The target is a YaeQ family protein from Rheinheimera.

Target sequence: MQMQIKVIKLELFYNSALTSLYLHDVRYLAPFAAETAEHFCRRLLSYCSLYELHPAMSVQAQKGPDLFVRDQHQHYQLWCQVDPPSDKLLQKASHQSDQVILMLESQEHQKFVSSHRRLPNVQVCDVPDRAVSECMAMLKANMQLSVWREEQLLQITDGEHMLELALPQLHRAVH

Starting minibinder sequence: PPEVRAKFDGDLLRLYLDGEYIAELDISKMEKKEKKNRTDYSQIFKALDGNTYKLKLKIQYYKGREFPFIALKLLKKA

This is the structural model for those sequences.
Amino acid sequence: MQMQIKVIKLELFYNSALTSLYLHDVRYLAPFAAETAEHFCRRLLSYCSLYELHPAMSVQAQKGPDLFVRDQHQHYQLWCQVDPPSDKLLQKASHQSDQVILMLESQEHQKFVSSHRRLPNVQVCDVPDRAVSECMAMLKANMQLSVWREEQLLQITDGEHMLELALPQLHRAVH
Amino acid sequence: PPEVRAKFDGDLLRLYLDGEYIAELDISKMEKKEKKNRTDYSQIFKALDGNTYKLKLKIQYYKGREFPFIALKLLKKA
Repeated sequence: MQMQIKVIKLELFYNSALTSLYLHDVRYLAPFAAETAEHFCRRLLSYCSLYELHPAMSVQAQKGPDLFVRDQHQHYQLWCQVDPPSDKLLQKASHQSDQVILMLESQEHQKFVSSHRRLPNVQVCDVPDRAVSECMAMLKANMQLSVWREEQLLQITDGEHMLELALPQLHRAVH
Repeated sequence: PPEVRAKFDGDLLRLYLDGEYIAELDISKMEKKEKKNRTDYSQIFKALDGNTYKLKLKIQYYKGREFPFIALKLLKKA
């Protein structure tokens, strides 16, 4: 089902339990033109999962990351995407980035892991259909989400629904 | 966004903003609003940096656990 909402106002509360870090912000997010709710939710779950890195969401569907952190021309601290890349794109992303995180639906995750060798700076994560379904149930024009991050677990709630994800390993300085 | 760190010690809440210790607050004295599965606390205070902030502390309950969330809003710069 395509997204009916053109702009989502997101109030996000974030707690990183291991470091006692608390972040809070209000962001405005826009789905891609003709983006499905399932695809947008995989991007939103990735955004919440990686929020500590302060990512930007891409505003157009094109060959490139769905979420990113850039530090200079042609270099990414973070390249995240929710669709499996071609081999050519993967090599480009790996070469241009400190870390690449692929947040794939379960079927694509299994297929990718079985058909590719590990790259040192590429992590591949399973985004279960159930987590996406719960995220879709939370979608509305004005959203408030609370994100609890543990070492290997992310919990996200809007106060009525709760979802869990296994997390990618993040490489960052502890403050 | 500003990075808030917090330490809870009973009713005491010690706050750090971008690594700087800015306040110790008593949660029992905060304005409290109880909700279905959470409790919201708020307080306006003057911090050690001279600025005035509004603290929001949200305690979310789930399966017998408490999950704290904090927002800190600058109201008046020193």

All structures and binding changes described here are computed predictions, not measurements.

The first design changes Lys58 to Met in strand 6 of the binder, and it outperforms the starting sequence in silico. The lysine lies against target Phe13 and hydrogen-bonds to target Gln144 and Ser146. Methionine gives up those bonds but keeps the aromatic contact, which suggests that a flexible nonpolar chain suits this site better than a charged one. The edit is carried forward into the parent sequence, the best design so far, on which new edits are made.

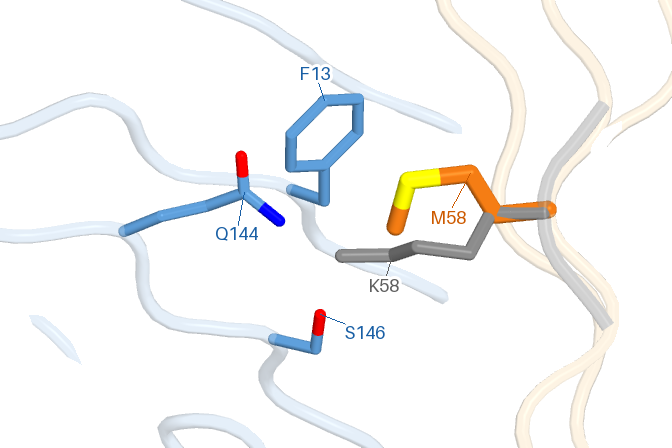
Lys58 to Met beside target Phe13, Gln144 and Ser146, with the old side chain gray, the new one orange and target residues blue. Dashes in these pictures mark polar contacts in a single prediction; some don't hold up in repeat predictions, and the text doesn't count them.

Pro1 to His at the binder's N-terminus, combined with Ala71 to Phe in strand 7, is predicted to be strongly deleterious. In the parent, Pro1 rests against target Asp25, Tyr51 and His54, and Ala71 against target Phe13 and His24. The larger rings may not fit, but the design cannot be placed reliably on the target, and neither edit can be singled out. Both are discarded.

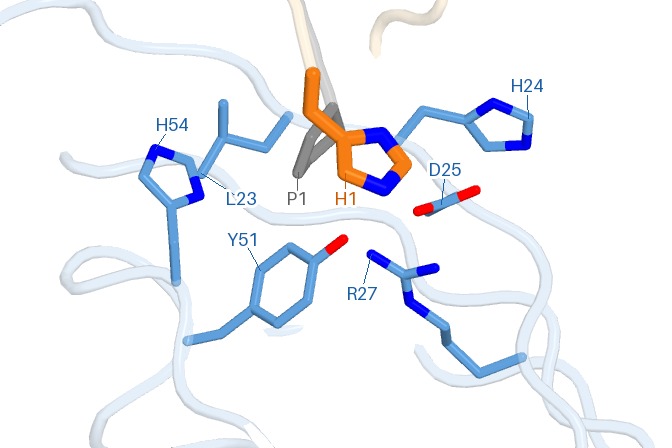
Pro1 to His, overlaid on the parent's pose, near target Leu23, His24, Asp25, Arg27, Tyr51 and His54.

With Gln60 to Ile in strand 6 and Phe67 to Met in strand 7, the design is a better predicted binder. Gln60 only grazes target Thr157, and isoleucine grazes both Thr157 and Ser146. Met67 keeps the phenylalanine's contact with target Trp148 but leaves target Gln155, which now hydrogen-bonds to binder Arg65. Binder Phe69 also gains contact with target Tyr14. The slimmer methionine may let its neighbors settle more closely, though either edit could account for the gain. Both join the parent sequence.

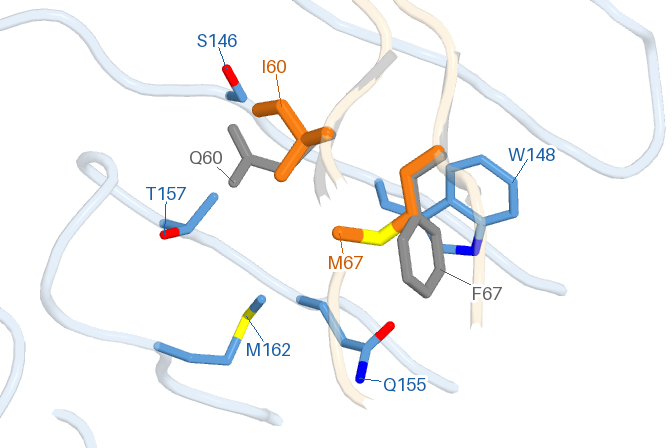
Gln60 to Ile and Phe67 to Met, with target Ser146, Trp148, Gln155, Thr157 and Met162.

A design pairing Lys56 to Pro in strand 6 with Pro68 to Ile in strand 7 is inferior by the score. Pro56 retains little of the lysine's contact with target Phe13. Ile68 keeps the backbone hydrogen bond to target Asn15 and the contact with Tyr22 but loses Trp148, while binder Ala6 loses its backbone bond to target Ser20. Proline lacks an amide hydrogen and may disturb strand 6, although its effect is not isolated. Neither edit is kept.

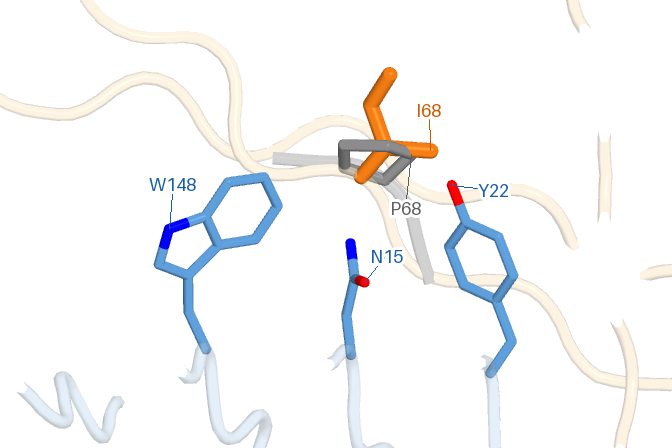
Pro68 to Ile, with target Asn15, Tyr22 and Trp148.

Changing Pro2 to Met in the N-terminal loop and Arg5 to Gln in strand 1 is predicted to be neutral. Either residue at position 2 merely brushes target Tyr22 and Leu23. Gln5, like arginine, hydrogen-bonds to the backbone of target Thr19 and lies along Ser20 and Leu21, so the positive charge appears dispensable. The parent sequence stands.

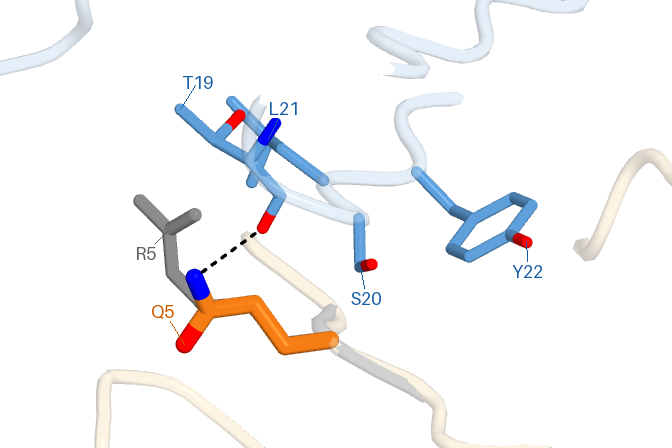
Arg5 to Gln, alongside target Thr19, Ser20, Leu21 and Tyr22.

Met58 to Leu performs on a par with the parent in silico. Leucine meets target Phe13 as methionine does, and binder Arg38 gains a hydrogen bond to target Gln144 without evident benefit. The site seems to accept either medium-sized nonpolar side chain, and methionine stays.

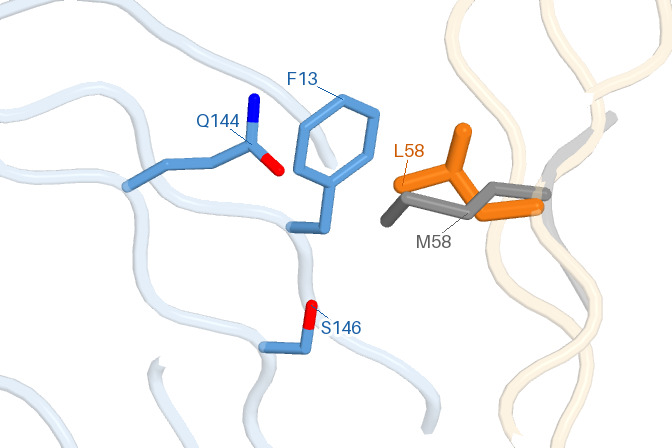
Met58 to Leu, with target Phe13, Gln144 and Ser146.

In strand 5, Ile44 to Thr leaves predicted binding about the same. Neither side chain makes a lasting contact with the target, which probably explains why the added polarity matters so little. The edit is not adopted.

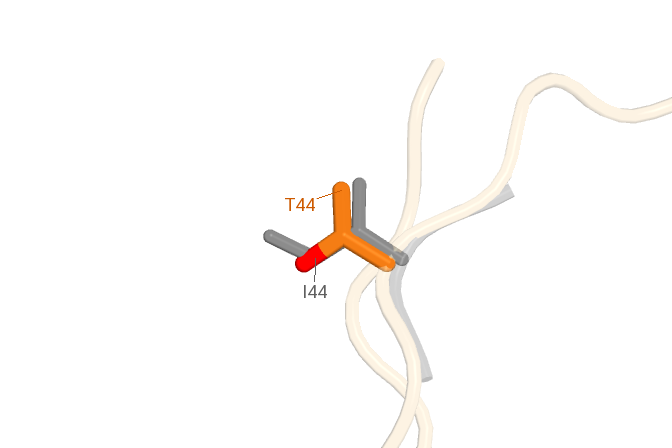
Ile44 to Thr, with no target residue near enough to be drawn.

Arg38 to Lys, also in strand 5, is equivalent by the score. Both residues only skim target Gln144, so the exchange preserves a long, positively charged side chain at the margin of the interface. The parent keeps its arginine.

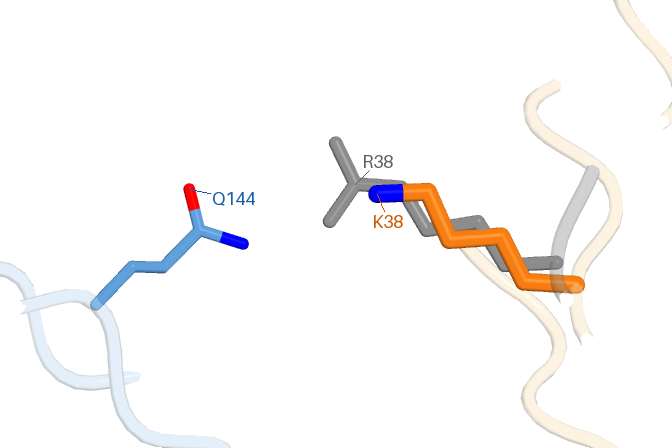
Arg38 to Lys, near target Gln144.

Pro2 to Val together with Met58 to Trp gives a much poorer predicted binder. Position 2 remains peripheral, and Trp58 still contacts target Phe13. However, binder Pro68 loses target Trp148 and binder Phe69 loses target Tyr14, and new salt bridges from binder Lys63 and Arg65 to target Glu164 do not compensate. The bulky indole plausibly disturbs the seating of strand 7, though valine may contribute. Both edits are dropped.

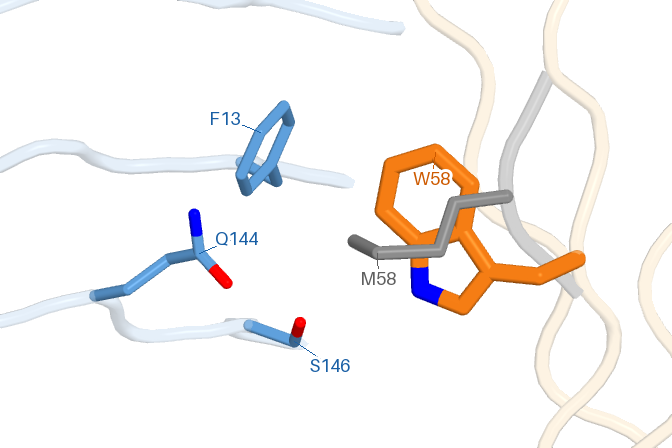
Met58 to Trp, with target Phe13, Gln144 and Ser146.

The edit Met67 to Ile is predicted to have little effect on binding. Isoleucine maintains the contact with target Trp148, a ring that loses binder Pro68 as a partner but gains binder Tyr62. The hydrogen bond from binder Arg65 to target Gln155 also disappears, so it seems not to be essential. Methionine remains in the parent sequence.

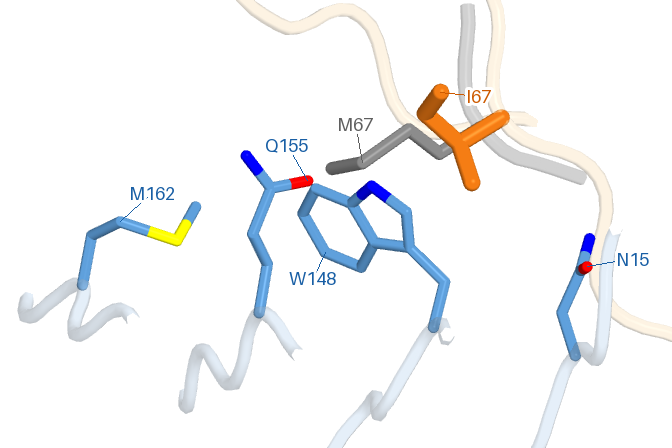
Met67 to Ile, with target Asn15, Trp148, Gln155 and Met162.

A design carrying Pro68 to Ser roughly matches the parent in silico. Serine preserves the backbone hydrogen bond to target Asn15 and the packing against target Tyr22, and adds hydrogen bonds to both residues, but it no longer reaches Trp148. The polar gains may offset the lost nonpolar contact. Proline is retained.

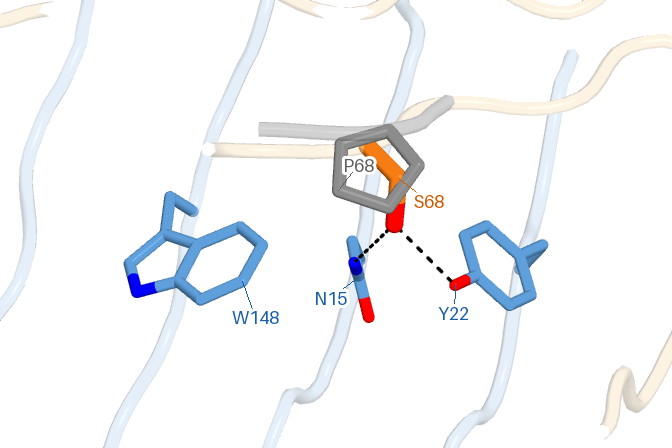
Pro68 to Ser, with target Asn15, Tyr22 and Trp148.

Glu66 to Asp, in strand 7, is predicted to impair binding severely. The glutamate makes only glancing contact with target Trp148, yet shortening it by one methylene leaves the design without a dependable bound arrangement. The contacts do not explain this, although aspartate's lower preference for strands is a possible cause. The parent sequence is unchanged.

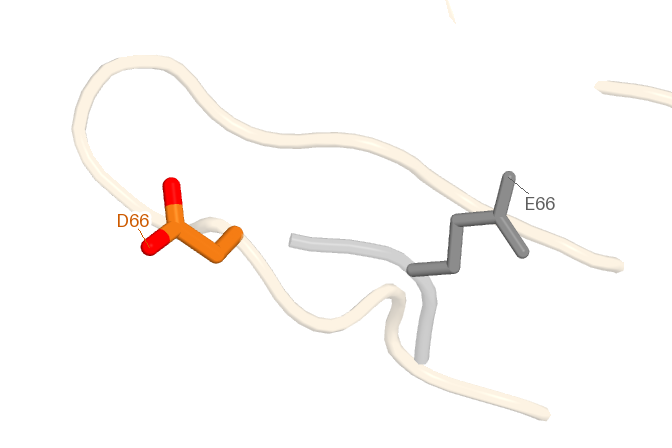
Glu66 to Asp, overlaid on the parent's pose, with no target residue near enough to be drawn.

With Pro1 to Glu, the design underperforms in silico. Proline sits against target Tyr51 and His54, whereas glutamate gives up those contacts and brings a negative charge close to target Asp25. Binder Glu3 also loses contact with target Leu23. Repulsion and lost packing probably loosen the N-terminal loop, and the edit is set aside.

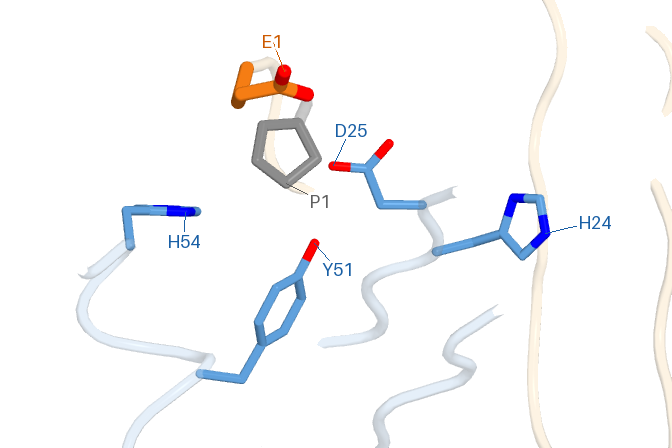
Pro1 to Glu, with target His24, Asp25, Tyr51 and His54.

Ala6 to Trp in strand 1, paired with Glu66 to Leu, is far inferior by the score. Trp6 keeps the backbone bond to target Ser20 but trades alanine's contact with Tyr22 for target Ala17, Ser20, Leu21 and Trp148. Leu66 has no persistent partner on the target. Binder Tyr62 and Lys63 gain target Glu164, but binder Pro1 and Glu3 lose target His54, and binder Met58 loses target Phe13. The indole may wedge the surfaces apart, although position 66 is itself sensitive to change. Neither edit is carried forward.

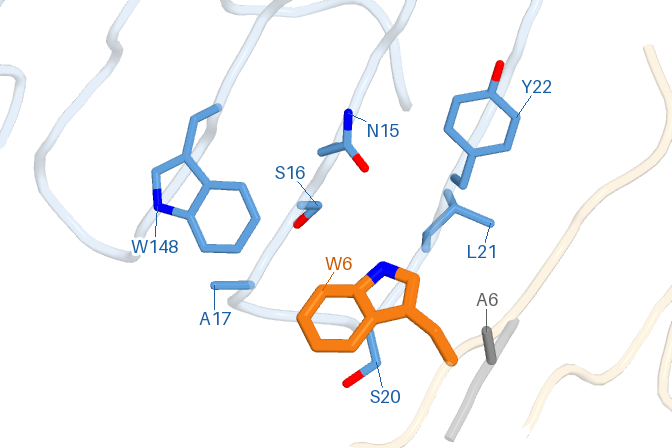
Ala6 to Trp, among target Asn15, Ser16, Ala17, Ser20, Leu21, Tyr22 and Trp148.

The combination of Ile60 to Asn and Met67 to Lys is predicted to be highly deleterious. Asn60 loses the light contacts with target Ser146 and Thr157, Lys67 leaves target Trp148, and the binder shifts. Its Pro68 parts from target Asn15, Tyr22 and Trp148, while its Leu72 moves onto Tyr22 and its Lys73 onto target Phe13 and His24. Nonpolar character at one or both edited positions appears to help hold strand 7 in place. The parent keeps Ile60 and Met67.

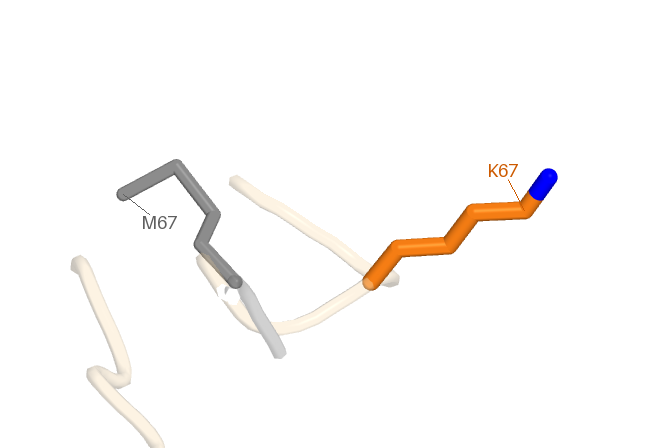
Met67 to Lys, with the parent binder overlaid on this design's pose and no target residue drawn.

Ile70 to Ser, in strand 7, yields a poorer predicted binder. Both residues touch target Tyr22, but the small, polar serine offers the ring much less hydrocarbon surface, which likely accounts for the loss. Isoleucine stays.

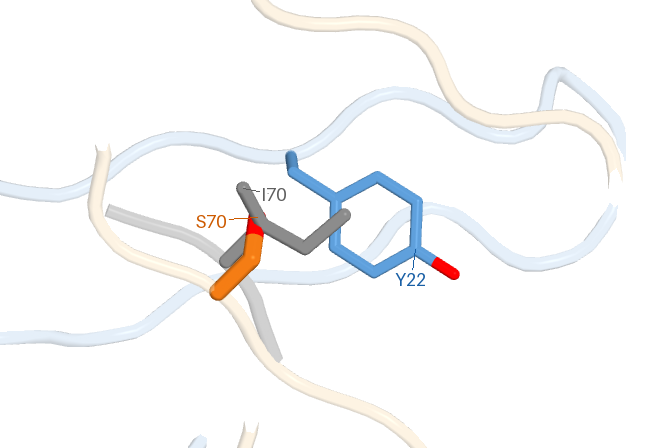
Ile70 to Ser, beside target Tyr22.

The best design overall carries Lys58 to Met, Gln60 to Ile and Phe67 to Met. It far outperforms the starting sequence in silico, and its interface is predicted with confidence.

Final sequence: PPEVRAKFDGDLLRLYLDGEYIAELDISKMEKKEKKNRTDYSQIFKALDGNTYKLKLMIIYYKGREMPFIALKLLKKA

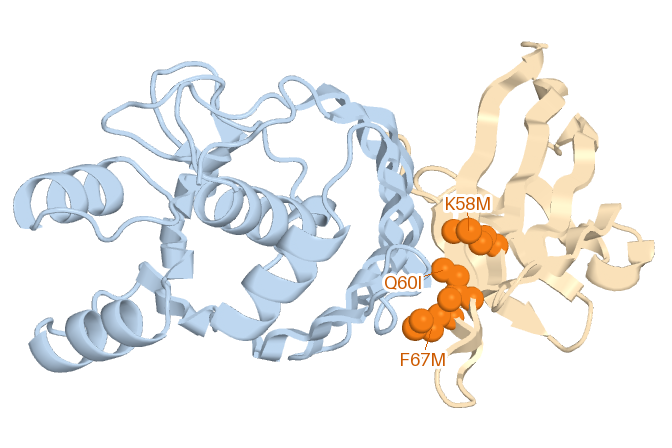
The final complex, with the target pale blue, the binder pale orange and the side chains that differ from the start as orange spheres.

Against this target, the predictions favor a binder that combines strand pairing with nonpolar cover for aromatic residues. Binder Val4 and Ala6 pair with the backbone of target Tyr22 and Ser20, while binder Phe69 spans target residues 13 to 15 and 146 to 148. Around this core, medium-sized nonpolar side chains are favored: Met or Leu at position 58 against target Phe13, Met or Ile at 67 against target Trp148 (both modelled with Ile60), and Ile at 70 against target Tyr22. Binder Pro1 is best left against target Tyr51 and His54, and binder Glu66 is worth keeping despite its slight contact. There is latitude for Met2 with Gln5, and for Lys38, Thr44 or Ser68.

The predictions disfavor a negative charge at binder position 1, lysine at 58, aspartate at 66 and serine at 70. On the less certain evidence of paired edits, they also argue against large aromatics at 6, 58 and 71, proline at 56, and Asn60 combined with Lys67.